# Designing a minibinder for Enhancer of rudimentary homolog

How can a small helical protein hold on to a surface built mostly of β-strands? This site mixes aliphatic and aromatic side chains with charged ones, so a binder must cover the greasy parts while leaving polar groups with water or a partner. The target is Enhancer of rudimentary homolog from Monodopsidaceae, and the minibinder has 65 residues. All structures and outcomes here are computed, and none has been measured.

Target sequence: MASRHTILLVQPTRAASSRTFFDFPTVYEAMDEVVKMYEKQLKQLNPSIPHITYDITHLLRFVDDLVDLSALVFDPRTKQYSPHSKEWVKSKIYENLKQQAGGGR

Starting binder: EELERFLEEISKINRNLAEVVRRIFEERPPPPDWEVISSVFYFLAKIDPDGAKLLELFERYMRRQ

Modelled complex:
Amino acid sequence: MASRHTILLVQPTRAASSRTFFDFPTVYEAMDEVVKMYEKQLKQLNPSIPHITYDITHLLRFVDDLVDLSALVFDPRTKQYSPHSKEWVKSKIYENLKQQAGGGR
Amino acid sequence: EELERFLEEISKINRNLAEVVRRIFEERPPPPDWEVISSVFYFLAKIDPDGAKLLELFERYMRRQ
């Protein structure tokens, strides 16, 4: 299967040391990691809550608040990594969650 | 050998990036397509605080190939 290898470049805070890289075999898995980062933050802020729920707008706000977020996605047609902005990432997260909700709602 | 030295130098800057680069090399076997890997480093040079240093390491590795 042709992989859409996806590299996330993330800087959550203004501290340069917070900057890191993740990679995933697919765009979907990369977007899921961004969601997991938000869920981890919610758990840290609300440790006594056994089940965390959130509004999509709060998740997208979390993404906006990241100091830097970029995705490099391997494009098998060009055989190069294509860069994508934070806005593109937000749209992909929305699509993934809508697909999940459509299947589960 | 030369790849491992390159990865070790990247790791001194960011260990997670070195792991990402290794996976790219493992998924891109012969024939060599250095355009794939260079696209990552050219982008990093534009937006990453260590990007110029990373590109310099990559270009040095390429010259030794």
């Amino acid at each position: 299967m042709a992989s859409r290898h996806t590299i996330l470049l993330v800087q959550p805070t203004r501290a340069a040391s917070s900057r890191t890289f993740f990679d995933f075999p697919t765009v979907y898995e990369a977007m899921d990691e961004v969601v997991k980062m938000y869920e981890k933050q919610l758990k840290q802020l609300n440790p006594s809550i056994p089940h965390i729920t959130y509004d999509i707008t709060h998740l997208l706000r979390f993404v906006d608040d990241l100091v830097d977020l970029s995705a490099l996605v391997f494009d098998p047609r060009t055989k190069q990594y294509s860069p994508h902005s934070k806005e593109w990432v937000k749209s992909k997260i929305y699509e993934n969650l809508k697909q999940q909700a459509g299947g589960g709602r | 050998e030369e790849l491992e030295r390159f990865l070790e130098e990247i790791s001194k800057i960011n260990r997670n990036l070195a792991e990402v680069v290794r996976r790219i090399f493992e998924e891109r076997p012969p024939p060599p397509d250095w355009e794939v890997i260079s696209s990552v480093f050219y982008f990093l040079a534009k937006i990453d605080p260590d990007g110029a240093k990373l590109l310099e390491l990559f270009e040095r590795y390429m010259r030794r190939q």

The binder meets the site mainly through its second helix, which includes Leu17, Val20 and Arg23, and its third, which includes Val36, Phe43 and Leu44. Each trial makes substitutions in the baseline, the best design so far. Target residues are always identified as such, and all others belong to the binder.

## Phenylalanine in place of Leu17, histidine in place of Arg23, asparagine in place of Asp48

Leu17 rests on the target's Phe21, while Arg23 and Asp48 form salt bridges with the target's Asp23 and Arg19. What follows from a larger side chain and two mostly neutral ones?

Computed binding goes down sharply, and no reliable pose emerges. Losing both charge pairs is a plausible cause, though the ring may also crowd its neighbours.

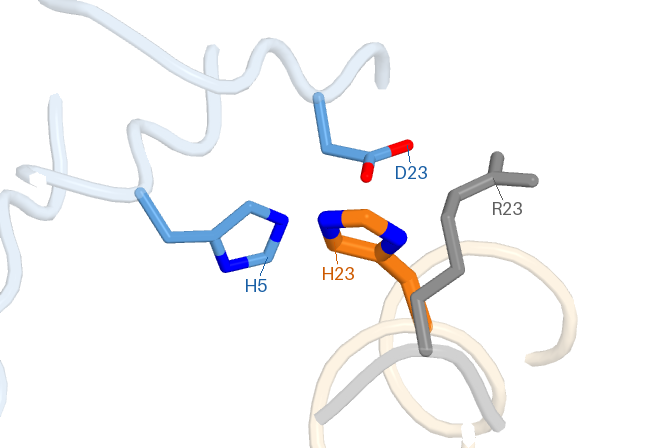
Histidine in place of Arg23 near the target's His5 and Asp23, with the old side chain gray, the new one orange and target residues blue. Throughout, dashed lines are the polar contacts of just the one model drawn; a bond that most other predictions lack is treated as absent in the text.

## Serine in place of Glu35

Glu35, in the third helix, only grazes the target's Gln80. Does a small, neutral side chain make a difference?

The variant outperforms in silico and becomes the baseline. Ser35 gains a backbone hydrogen bond with the target's Gln80, although Ser39 loses contact with that residue. The shorter side chain may permit a closer approach.

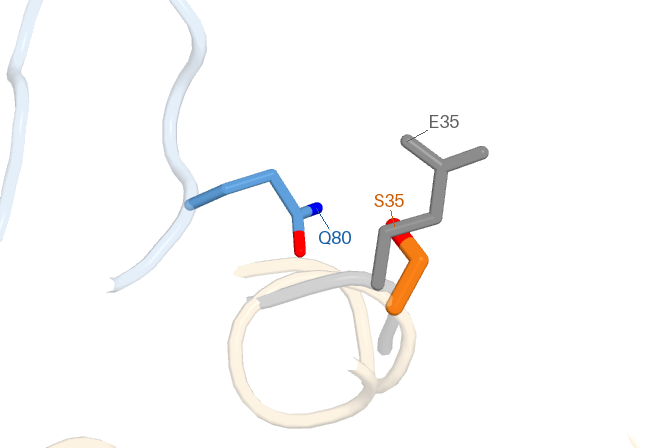
Serine in place of Glu35 beside the target's Gln80.

## Alanine in place of Leu17, leucine in place of Val20, glutamine in place of Arg23, isoleucine in place of Leu44

Both leucines touch the target's Phe21, Val20 lies against its Ile7 and Asp23, and Arg23 pairs with that aspartate. How does the interface respond to reshaping here?

This design is expected to be a much weaker binder, with no dependable placement. Altered packing and the missing charge could both contribute.

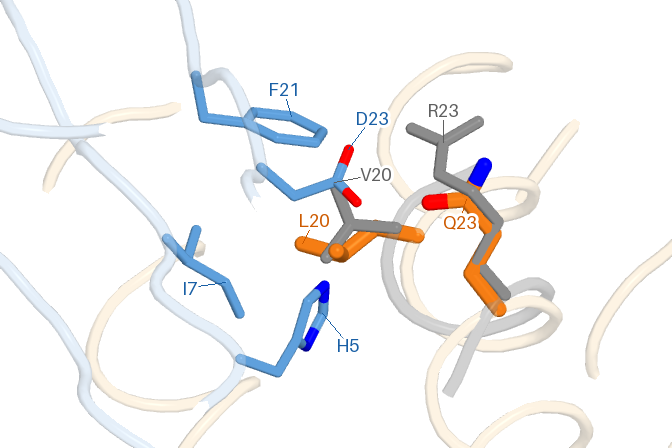
Leucine in place of Val20 and glutamine in place of Arg23, with the target's His5, Ile7, Phe21 and Asp23.

## Glycine in place of Val20, asparagine in place of Arg28, threonine in place of Val36, histidine in place of Ile47

Val20 covers the target's Ile7, loop residue Arg28 and Val36 meet its Phe74, and Ile47 touches its Leu9 and makes a backbone hydrogen bond with its Arg19. What happens with less hydrocarbon at these positions?

The variant comes out far behind in the prediction, and its pose is uncertain. It probably buries less nonpolar surface, and glycine may loosen the second helix.

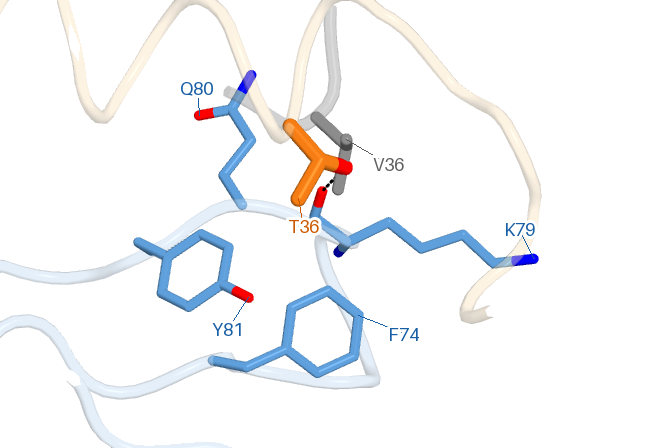
Threonine in place of Val36 near the target's Phe74, Lys79, Gln80 and Tyr81.

## Glutamine in place of Arg23, tyrosine in place of Arg28, methionine in place of Val40

The arginines engage the target's Asp23 and Phe74, respectively, and Val40 sits on its Leu72 and Tyr81. How do uncharged replacements fare?

They are expected to reduce affinity, and the binder docks differently. Gln23 has no lasting contact, Tyr28 moves to the target's Leu9, Arg19 and Phe21, and Met40 meets its Ile7 and Tyr81. The lost salt bridge may have helped set the orientation.

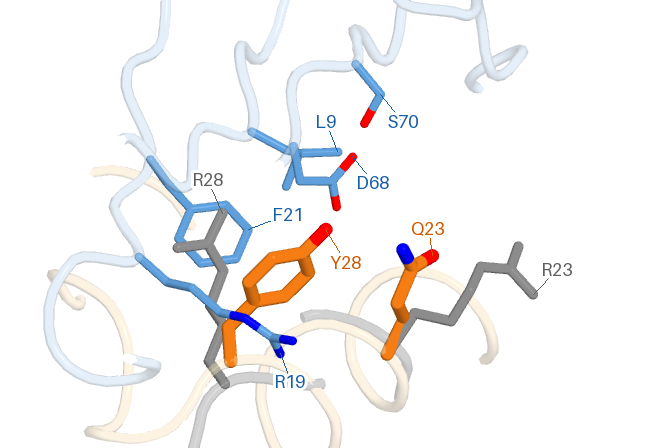
Tyrosine in place of Arg28 and glutamine in place of Arg23, with the target's Leu9, Arg19, Phe21, Asp68 and Ser70.

## Serine in place of Asn14, arginine in place of Phe43, methionine in place of Leu44

Loop residue Asn14 and Leu44 flank the target's Phe21, while Phe43 covers its Ser70, Leu72 and Pro83. What does this combination do?

It underperforms badly in silico, yielding no trustworthy complex. A charge beside the target's Leu72 may be costly, but the trial cannot separate that from the changes around its Phe21.

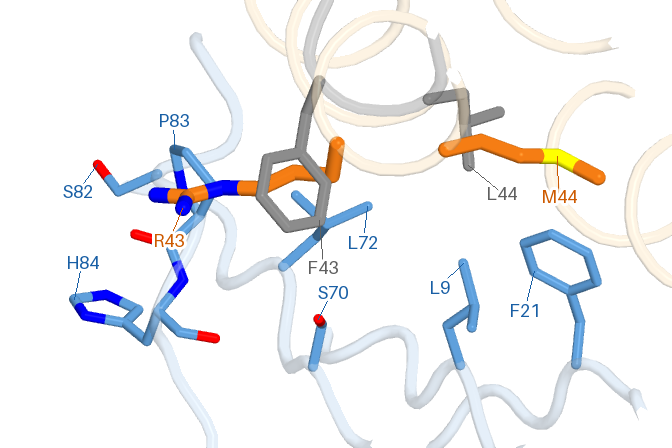
Arginine in place of Phe43 and methionine in place of Leu44, with target residues including Phe21, Leu72 and Pro83.

## Tyrosine in place of Leu17, valine in place of Arg23, asparagine in place of Arg28

Leu17 contacts the target's Phe21, Arg23 its Asp23, and Arg28 its Phe74. Which way does the prediction move with an added ring and two shorter side chains?

Computed binding drops steeply, and the binder finds no convincing position. Valine cannot pair with aspartate, and tyrosine may fit poorly in the leucine's space.

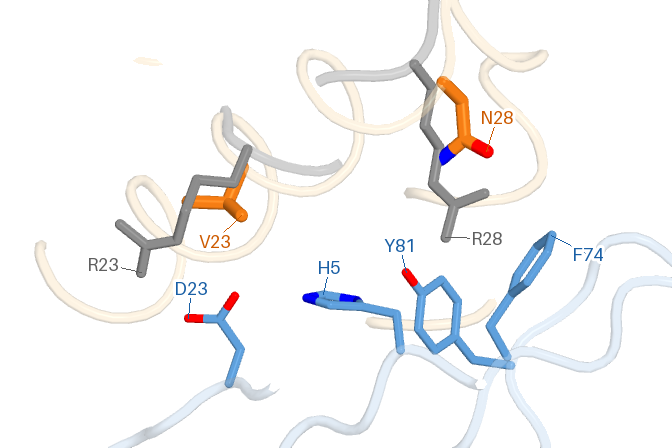
Asparagine in place of Arg28 and valine in place of Arg23, with the target's His5, Asp23, Phe74 and Tyr81.

## Tyrosine in place of Val20, valine in place of Phe43, tyrosine in place of Ile47, glutamate in place of Asp48

In order, these residues touch the target's Ile7, Leu72, Leu9 and Arg19, among others. What comes of redistributing bulk across the interface?

A weaker binder is expected, in a shifted pose. Tyr20 reaches the target's Pro83, Val43 and Tyr47 both meet its Ile7 and Phe21, and Glu48 hydrogen-bonds to its Tyr81 backbone instead of pairing with its Arg19. Ile24 and Ser35 lose contacts, suggesting that the new packing displaces a better arrangement.

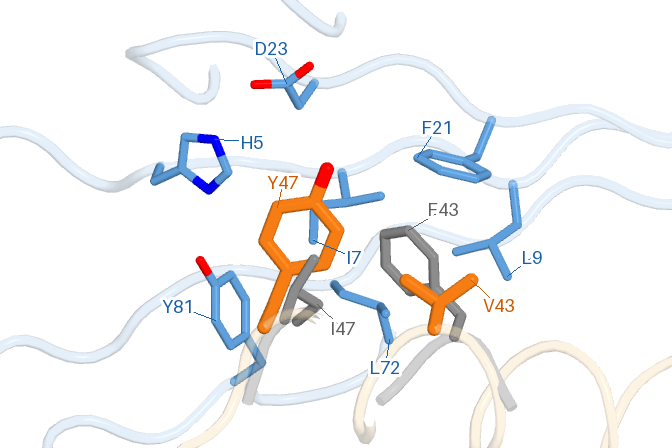
Tyrosine in place of Ile47 and valine in place of Phe43, with target residues including Ile7, Phe21, Leu72 and Tyr81.

## Lysine in place of Asn16, histidine in place of Arg28, alanine in place of Val40, proline in place of Phe43

Asn16 hydrogen-bonds to the target's Thr20, Arg28 leans on its Phe74, and Val40 and Phe43 share its Leu72. What is the effect of a longer side chain on the second helix and smaller ones elsewhere?

The set is expected to enhance affinity and is carried forward. Lys16 keeps the hydrogen bond and adds one to the target's Phe21 backbone. Ala40 touches the target's Tyr81, Pro43 its Leu72, and His28 just brushes its Lys79.

Val20, Ile24 and Glu27 gain contacts, while Asn14, Ile24 and Ser35 give some up. A slimmer third helix may let the second settle better, though no single substitution can be credited.

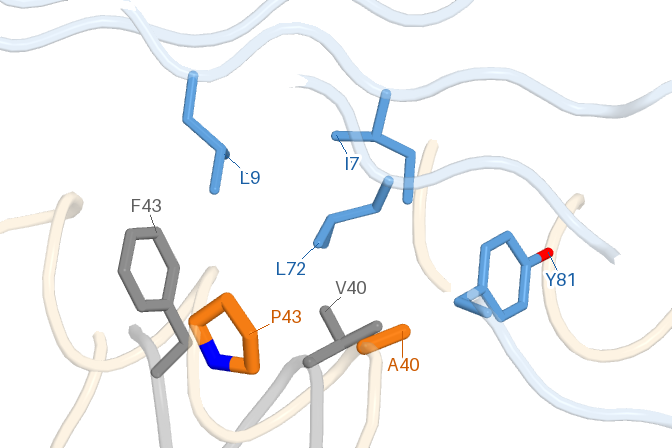
Proline in place of Phe43 and alanine in place of Val40, with the target's Ile7, Leu9, Leu72 and Tyr81.

## Tyrosine in place of Arg23, phenylalanine in place of His28, lysine in place of Pro43, leucine in place of Lys46

Arg23 now touches the target's His5 as well as pairing with its Asp23, and Pro43 rests on its Leu72. His28 and Lys46 only skim its Lys79 and Arg19, respectively. How does this exchange of rings and charges turn out?

The variant comes out behind in the prediction. Phe28 finds the target's Phe74, Lys43 stays on its Leu72, and Leu46 remains marginal. Tyr23 hardly reaches the target's Asp23, and Val20 and Ile24 leave its Ile7, losses that probably outweigh new packing by Ser39 and Leu44.

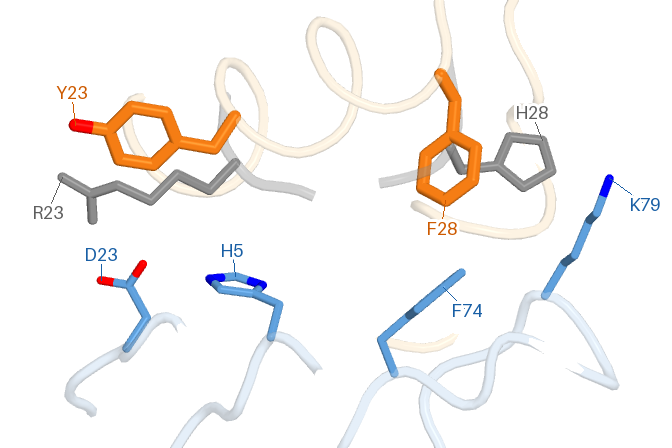
Tyrosine in place of Arg23 and phenylalanine in place of His28, with the target's His5, Asp23, Phe74 and Lys79.

## Tyrosine in place of Arg23, leucine in place of Ile24, phenylalanine in place of Glu27, methionine in place of Leu44

Arg23 pairs with the target's Asp23, Ile24 touches its Ile7 and Tyr81, Glu27 its His5 and Phe74, and Leu44 its Phe21. What does a more hydrophobic face achieve?

Computed binding goes down. Met44 adds the target's Ile7, but Leu24 and Val20 lose it, Tyr23 keeps only the target's His5, and Phe27 finds no stable partner. The added hydrocarbon apparently fails to make up for the salt bridge and the original fit.

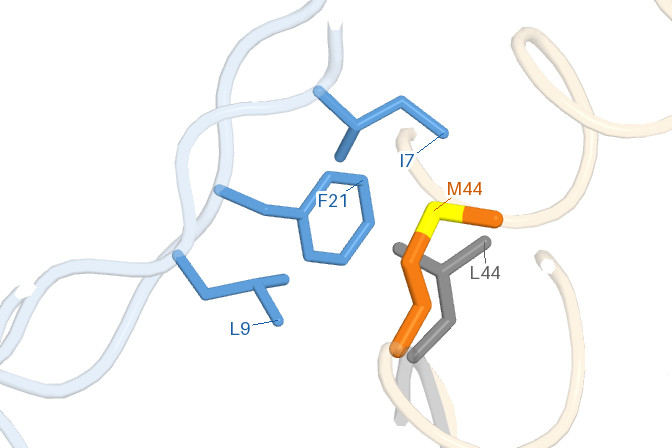
Methionine in place of Leu44 near the target's Ile7, Leu9 and Phe21.

## Glutamine in place of Leu17, aspartate in place of Val20, isoleucine in place of Val36

Leu17 and Val20 both cover the target's Phe21, with Val20 also against its Ile7 and Asp23. Val36 meets its Lys79 and Gln80. What results from a more polar second helix and a slightly bulkier third?

The design is expected to be a far weaker binder, and its placement is unresolved. Asp20 would put negative charge beside the target's Asp23, while Gln17 would bring a polar group onto a nonpolar ring.

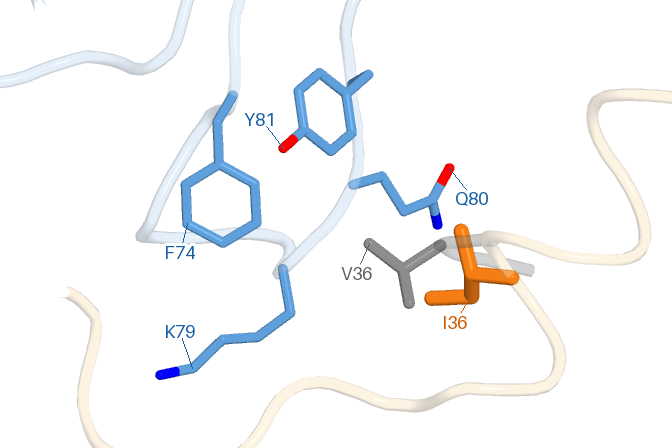
Isoleucine in place of Val36 near the target's Phe74, Lys79, Gln80 and Tyr81.

## Phenylalanine in place of Ile47

Ile47, late in the third helix, contacts the target's Leu9, Arg19 and Thr20. How does an aromatic ring compare?

Computed binding is essentially unchanged, so the baseline keeps isoleucine. Phe47 retains the target's Leu9 and Arg19 and trades its Thr20 for its Val10, while Ser35 gains a hydrogen bond to its Lys79 backbone. The exchange appears roughly even.

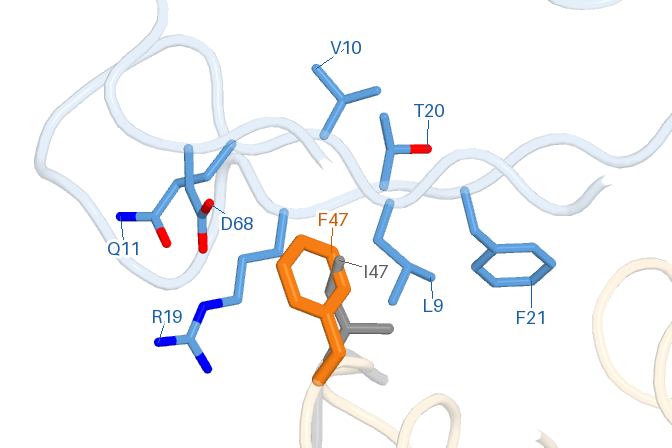
Phenylalanine in place of Ile47, with target residues including Leu9, Val10, Arg19 and Thr20.

## Glutamate in place of Leu17, aspartate in place of His28, valine in place of Leu44

The two leucines lie against the target's Phe21, and His28 sits at the fringe of its Lys79. What do two acids and a shorter branch bring?

They are expected to reduce affinity greatly, and no credible pose remains. Both leucine substitutions probably weaken the cover over the target's Phe21. Larger, smaller and polar replacements for Leu17 have all accompanied a lost pose, though always alongside other changes.

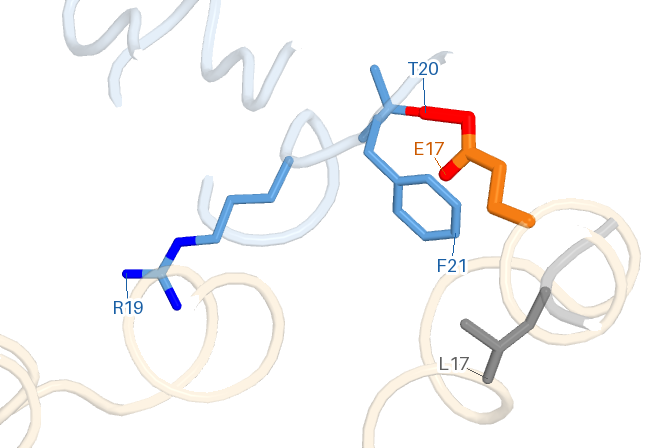
Glutamate in place of Leu17 near the target's Arg19, Thr20 and Phe21.

## Isoleucine in place of Glu27, isoleucine in place of Val36, alanine in place of Glu56

Glu27 touches the target's His5 and Phe74, and Val36 its Lys79 and Gln80. Glu56, in the fourth helix, has no persistent target contact. Where does this leave the design?

It comes out ahead in the prediction and becomes the baseline. Ile27 keeps the target's His5, Ile36 reaches its Phe74, Lys79 and Tyr81, and Ala56 stays clear. His28, Ser39 and Leu44 also gain contacts. Better cover of the aromatic patch is a likely reason, which suggests that Ile36 was not the main problem when combined with Gln17 and Asp20.

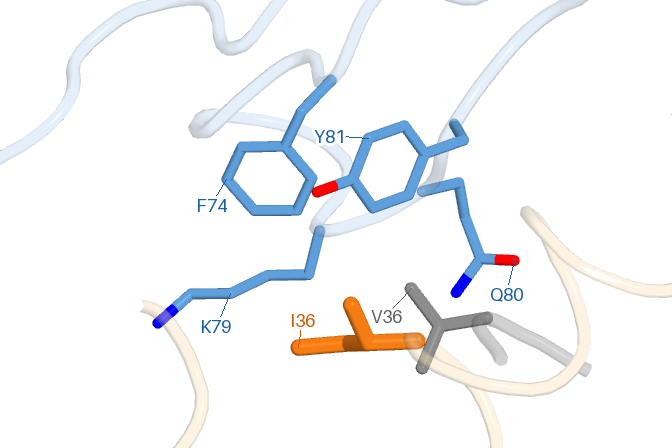
Isoleucine in place of Val36, with the target's Phe74, Lys79, Gln80 and Tyr81.

## Phenylalanine in place of Ile47

In this baseline, Ile47 rests on the target's Leu9 and makes a backbone hydrogen bond with its Arg19. What does the ring do in this setting?

The variant underperforms in silico and is set aside. Phe47 keeps both interactions and spreads onto the target's Val10, Gln11, Arg19, Phe21 and Asp68, while His28 gains a hydrogen bond to its Tyr81. These contacts do not explain the decline.

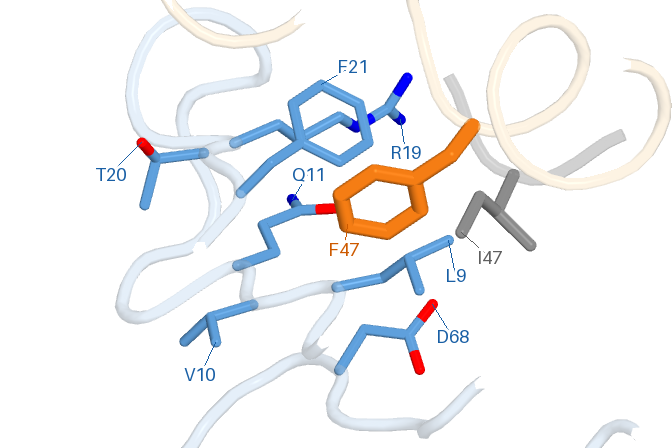
Phenylalanine in place of Ile47, with target residues including Leu9, Gln11, Phe21 and Asp68.

## Serine in place of Glu1, threonine in place of Val20, phenylalanine in place of Ile47

Glu1 makes no regular target contact, Val20 lies on the target's Ile7 and Asp23, and Ile47 meets its Leu9 and Arg19. What happens when two hydroxyl groups accompany the ring?

Computed binding goes up, and all three substitutions are kept. Thr20 touches the target's Phe21 and hydrogen-bonds to its Asp23, Phe47 covers its Leu9, Val10 and Arg19, and Ser1 stays off the interface. Ile27 and His28 gain contacts as Ile36 and Leu44 shed some.

Threonine is close to valine in shape but offers the aspartate a partner. Since Phe47 alone underperformed, the gain presumably depends on Thr20, Ser1 or their interplay with the ring.

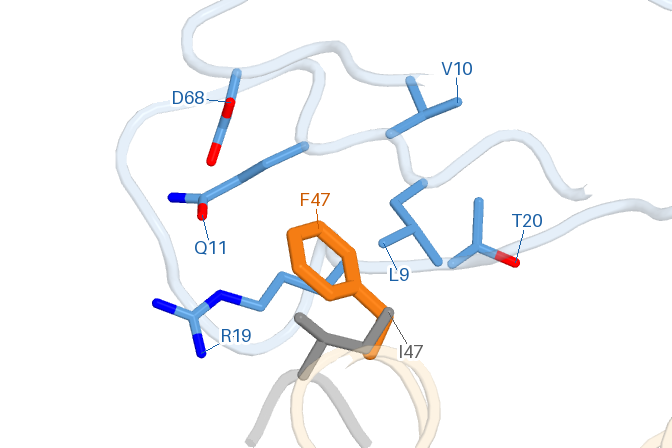
Phenylalanine in place of Ile47, with the target's Leu9, Val10, Gln11, Arg19, Thr20 and Asp68.

## The resulting design

That last variant is the best overall. It is expected to be a much stronger binder than the starting design, and its interface is predicted with confidence.

Final binder: SELERFLEEISKINRKLAETVRRIFEIHPPPPDWSIISSAFYPLAKFDPDGAKLLALFERYMRRQ

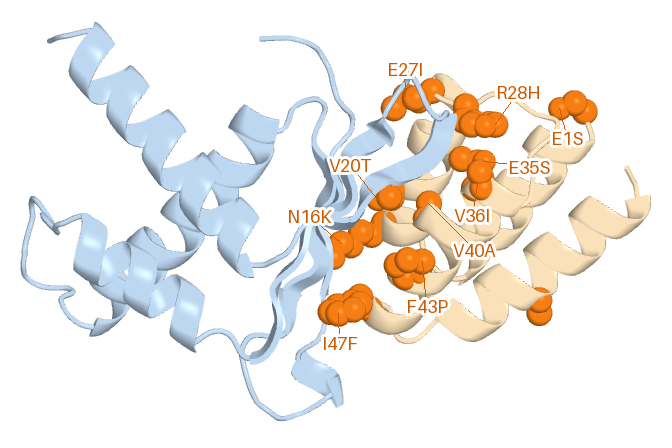
The final complex, with the target pale blue, the binder pale orange and side chains that differ from the start as orange spheres.

## What this target wants from a binder

The predictions favor leucines at binder positions 17 and 44 against the target's Phe21, with Lys16 hydrogen-bonding along the neighbouring strand. At the target's Asp23 they favor Arg23 for a salt bridge and compact Thr20 for a hydrogen bond.

Isoleucines at 24, 27 and 36, together with His28, suit the patch formed by the target's His5, Ile7, Phe74 and Tyr81. The favored third helix carries small residues at 35, 40 and 43, with Ala40 on the target's Tyr81 and Pro43 on its Leu72. Position 47 takes a hydrophobic side chain over the target's Leu9, with the value of phenylalanine depending on context.

The predictions disfavor removing Arg23, replacing either leucine at the target's Phe21, and putting glycine, an acid or extra bulk at position 20. Most of these preferences come from combined substitutions, so they are firmer as a pattern than as rules for single residues.